# Design review of a minibinder against an invasion associated locus B family protein

The target was an invasion associated locus B family protein from Rhodobacterales.

Target sequence: MNWMKDKGVSGSRIAKGLAVGALALSCLAPAGWAETAAKDAPKPAAEPANMAQAAETTAPTEVGDIANNTAFGDWILSCQAATVKKTVCQLVQEQRVKSSNQLLARFIAMPAKDGAVLIAQVPMGVYLPGGAVYRFENKEDLKQRDMVWQTCLNGICEAAAPLSADELKLFDENPAILFGYKPTPTGKPIVLRVSTKDFNKALEVLKKAEG

Starting binder sequence: MEYDLSVSTFDDFFAFIEQHREEIKAQGFDAFAEQRFSGLPEETREVRLAMFRYYASRYERILREDQ

All structures were computed, and the binding outcomes drawn from them are predictions rather than measurements.

## The N-terminal loop and the start of helix 3

E2F, in the binder's N-terminal loop, scored level with the starting design, which remained the current lead. The glutamate had no stable contact, and the phenylalanine only grazed target P123 in a shifted pose, apparently finding little surface to cover.

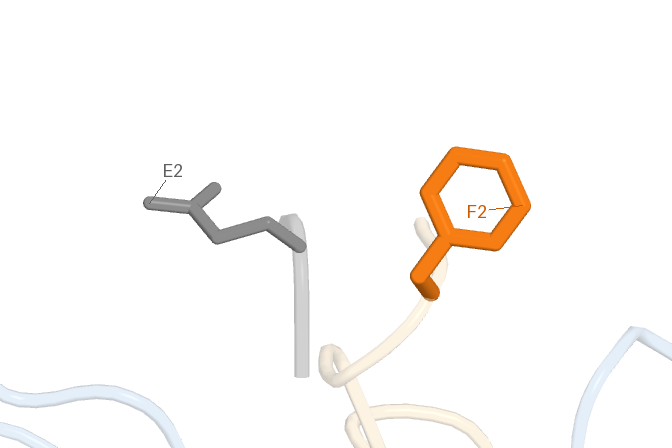
E2F, with the old side chain gray and the new one orange; target residues, blue in close-ups, are too distant to appear here. In every panel, a dashed line is a polar contact in that particular model; the discussion ignores those that don't recur across predictions.

S8V, further along the loop, was predicted to impair binding. The serine had hydrogen-bonded to E158 on a target strand, which the side chain of valine cannot do. The variant could not be placed reliably, so the lost bond is a likely cause only.

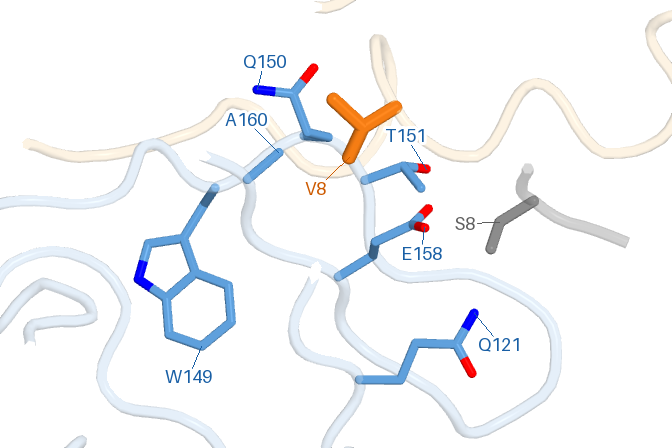
S8V overlaid on the earlier pose, near target Q121, Q150 and E158.

V47Y, in helix 3, scored far below the current lead. The valine had rested against target A160, A161 and P162, whereas the tyrosine variant had no dependable pose. Such close packing probably left no room for an aromatic ring.

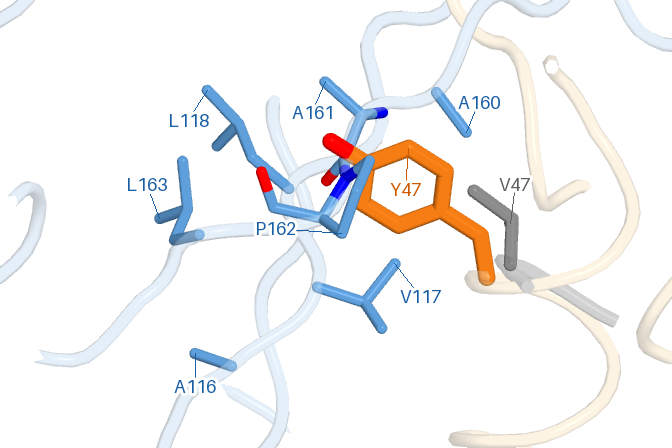
V47Y overlaid on the earlier pose, beside target A160, A161 and P162.

S8L scored below the current lead, and its placement was uncertain. Leucine differs from valine in reach and branching, but neither can hydrogen-bond to target E158, which suggests that the serine hydroxyl was what mattered.

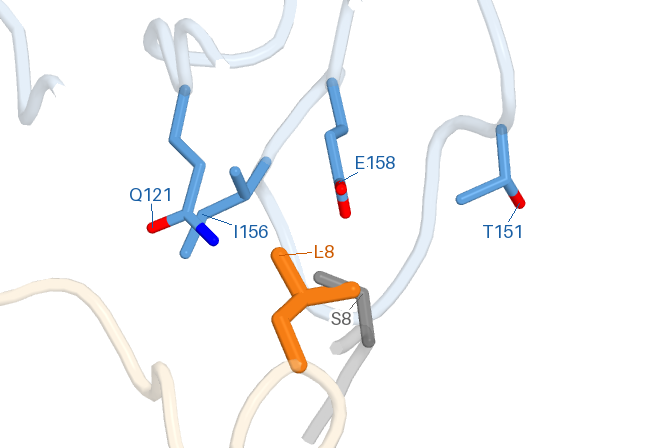
S8L with target Q121, T151, I156 and E158.

E43D, in helix 3, was predicted to impair binding. The glutamate had lain against target V148, and no convincing pose emerged with aspartate. The substitution kept the charge but removed a methylene, so reach may have been important.

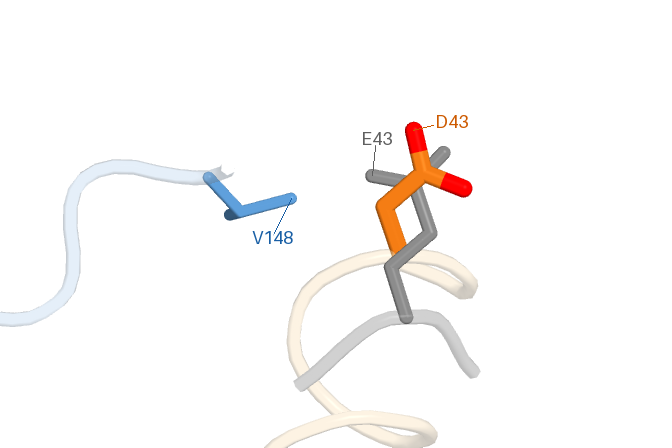
E43D beside target V148.

## The faces of helices 1 and 3

M51I scored above the starting design and became the current lead. The methionine, midway along helix 3, had contacted target V117 and I119. Isoleucine kept both and added target M110 as the pose shifted. Its stiffer, branched side chain plausibly fitted this hydrophobic patch more snugly.

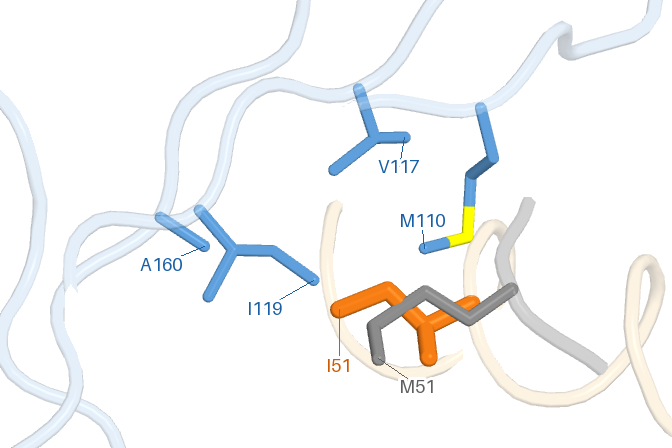
M51I with target M110, V117, I119 and A160.

V47R, made on the M51I background, was predicted to impair binding severely. The valine's fit against target A160, A161 and P162 gave way to an unresolved pose. Arginine and tyrosine differ in charge but are both large, making bulk the simplest explanation for the two results.

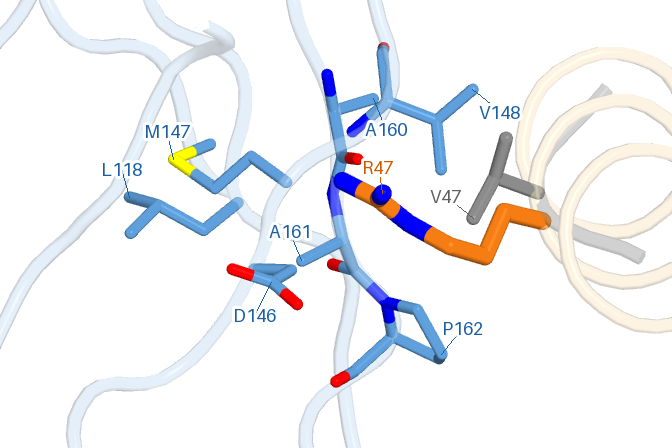
V47R overlaid on the earlier pose, near target V148, A160, A161 and P162.

F10K, in helix 1, scored below the current lead. The ring had covered target Q80 and V88, and the lysine variant could not be positioned with confidence. A flexible, charged chain was probably a poor replacement for that flat, nonpolar surface.

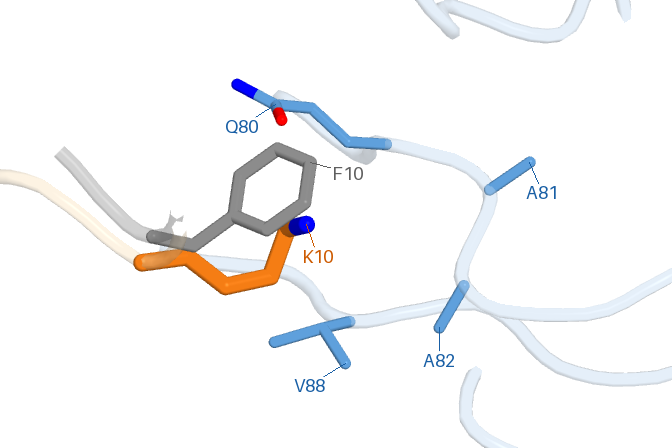
F10K with target Q80, A81, A82 and V88.

Y55H, in helix 3, scored far below the current lead. The tyrosine had combined packing against target V88 and M110 with a hydrogen bond to target Q90. Histidine gave no reliable pose, and may have been too short and polar to do both jobs.

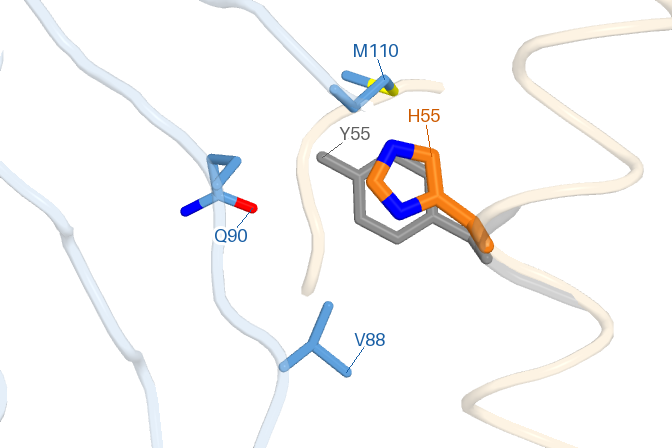
Y55H overlaid on the earlier pose, with target V88, Q90 and M110.

The neighboring substitution A56R was predicted to impair binding. Neither alanine nor arginine held a contact with the target, so the contacts did not explain the decline.

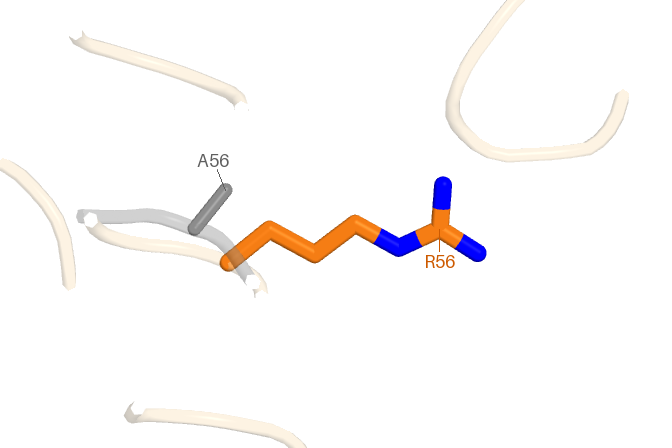
A56R, with no target residue near enough to show.

## Contacts around target Q150 and E210

V7I, in the N-terminal loop, was predicted to improve binding, making V7I/M51I the current lead. Valine had only brushed target I119 and E158, while isoleucine settled against target I119 and Q150. One extra carbon seems to have closed a small gap while preserving the branched shape.

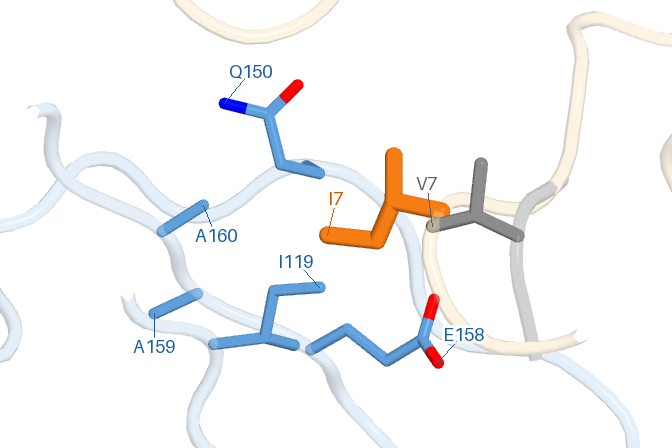
V7I with target I119, Q150 and E158.

R58K, in helix 3, scored far below the current lead. Lysine retained the arginine's packing against target V88 and formed a salt bridge with target E210. Elsewhere, however, binder E43 lost target V148 and binder I51 lost target I119. The new charge pair apparently did not make up for poorer packing along the helix.

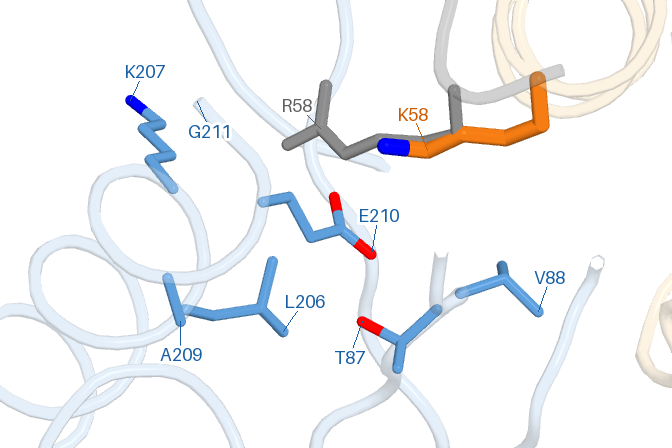
R58K with target V88, L206 and E210.

R48Q, earlier in the same helix, scored far above the current lead and was carried forward in V7I/R48Q/M51I. Both side chains hydrogen-bonded to target Q150, but the pose moved. Binder S6, T9 and F10 gained packing against target T151, Q90 and Q80, respectively. Meanwhile, binder I7 came away from target I119 and Q150, and binder E65 from target K86. The shorter, neutral glutamine may have kept the local bond while allowing the loop and the start of helix 1 to seat better.

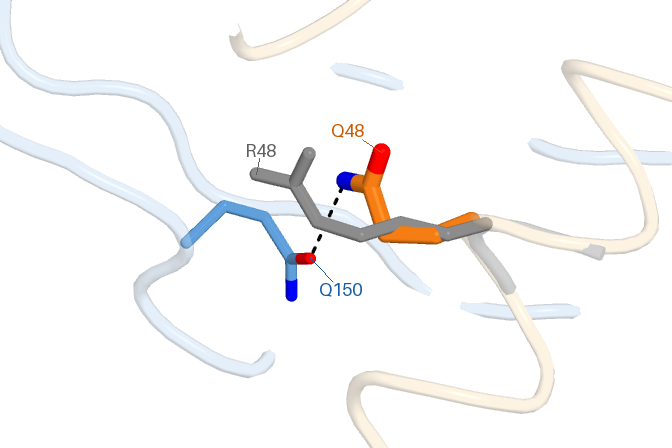
R48Q beside target Q150, with the old binder overlaid on the new pose.

## The patch around target A82 and V88

I62R, late in helix 3, was predicted to impair binding greatly. Isoleucine had nestled against target A82 and K86, while arginine yielded no trustworthy pose. Losing a compact nonpolar contact and bringing positive charge near the target lysine could both have contributed.

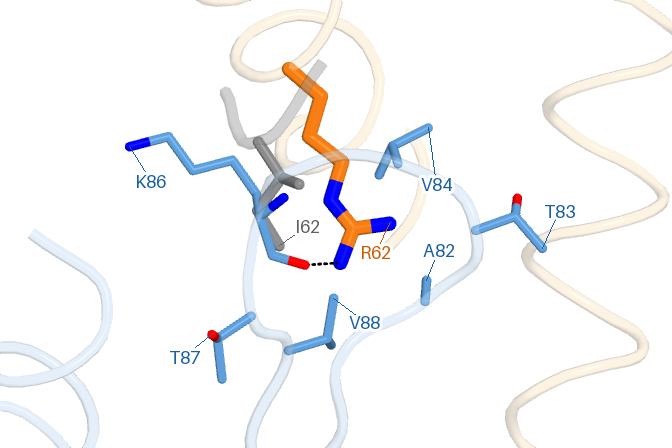
I62R with target A82, T83, K86 and V88.

Y55Q scored far below the current lead. Glutamine only skimmed target M110, losing the tyrosine's packing with target V88 and its hydrogen bond to target Q90. In the shifted pose, binder Y54 and R58 gained polar contacts with target E210, and R58 also bonded to the backbone of target C89. Binder S6, T9 and S8, however, lost contacts with target T151, Q90 and Q121, respectively. Together with Y55H, this suggests that hydrogen-bonding ability was not enough without tyrosine's size and reach.

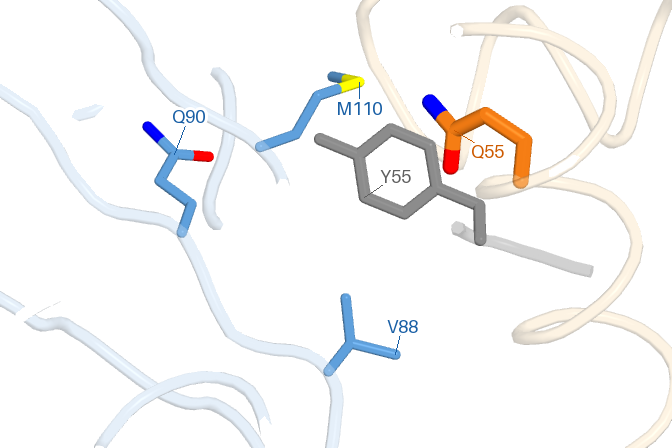
Y55Q with target V88, Q90 and M110.

F10V was predicted to impair binding sharply. In the current lead, the phenylalanine lay across target Q80, A81, A82 and V88, and its backbone hydrogen-bonded to target Q80 and Q90. With valine, the placement became uncertain. Since neither lysine nor a small hydrophobic residue could stand in, the broad ring was probably the useful feature.

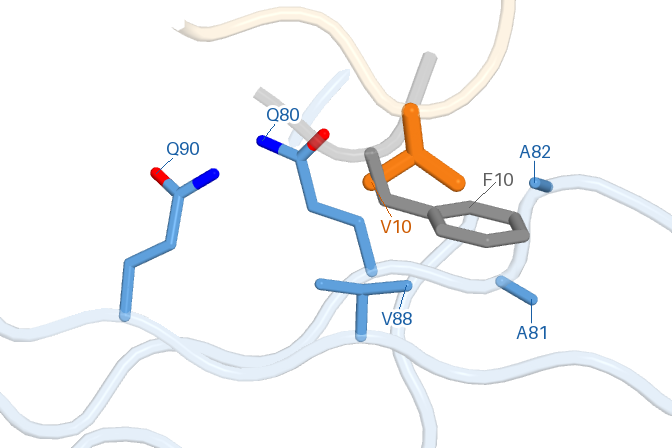
F10V with target Q80, A81, A82, V88 and Q90.

## Further along helix 1

D12Q left predicted binding essentially unchanged and was not kept. The pose shifted, but neither residue engaged the target consistently, suggesting that this negative charge was dispensable.

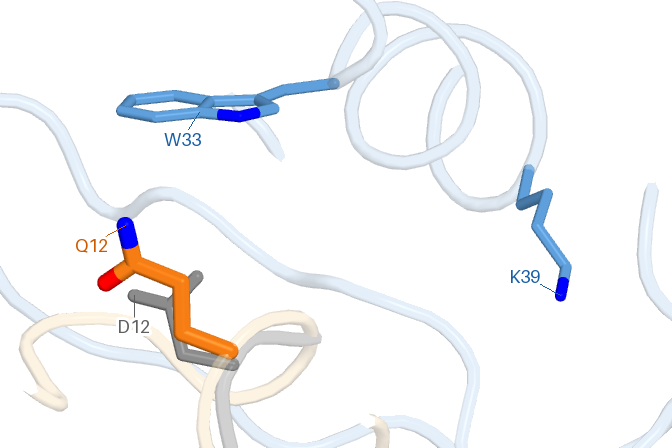
D12Q with target W33 and K39.

R21L scored far below the current lead. Neither residue had a lasting target contact, yet the pose moved. Binder S8 lost its hydrogen bond to target Q121, and target Q90 lost both its packing with binder T9 and its bond to the binder's F10 backbone. The arginine may have supported the binder's own fold, but the contacts did not establish a cause.

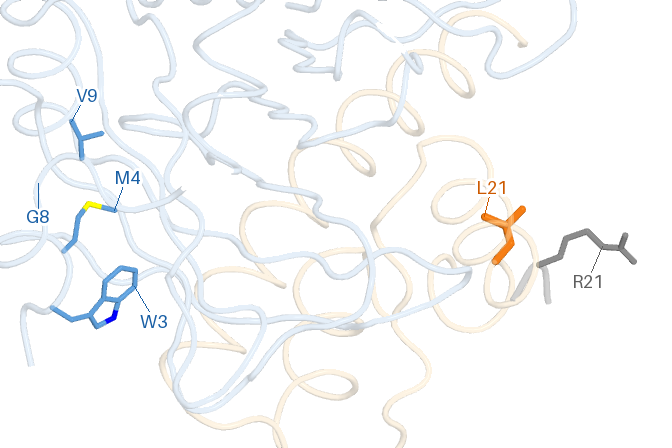
R21L with target W3, M4, G8 and V9.

## The interface as a whole

The best design was V7I/R48Q/M51I, which scored far above the start and had a confidently modeled interface.

Final binder sequence: MEYDLSISTFDDFFAFIEQHREEIKAQGFDAFAEQRFSGLPEETREVQLAIFRYYASRYERILREDQ

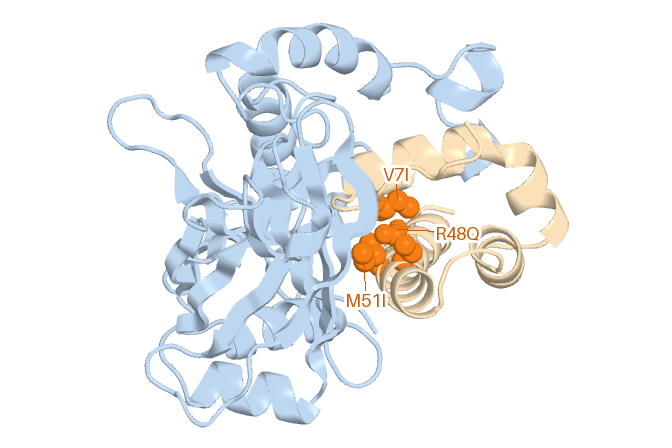
The final complex, with the target pale blue, the binder pale orange and the V7I/R48Q/M51I side chains as orange spheres.

The predictions favored closely fitted side chains along binder helix 3: a small valine at 47 against target A160 to P162, isoleucine at 51 against target M110, V117 and I119, and isoleucine at 62 beside target A82 and K86. They also favored two large aromatics, binder F10 and Y55, around target V88. Isoleucine helped at binder position 7, although its packing did not survive the later change of pose.

Among polar residues, the models preferred serine at binder position 8 for target Q121 and E158, glutamine over arginine at 48 for target Q150, glutamate over aspartate at 43, and arginine over lysine at 58. They argued against bulk at 47, nonpolar residues at 8, smaller replacements for either aromatic, and positive charge at 10 or 62. They also favored keeping binder R21 and A56, where the substitutions tried lowered predicted binding even without a steady target contact.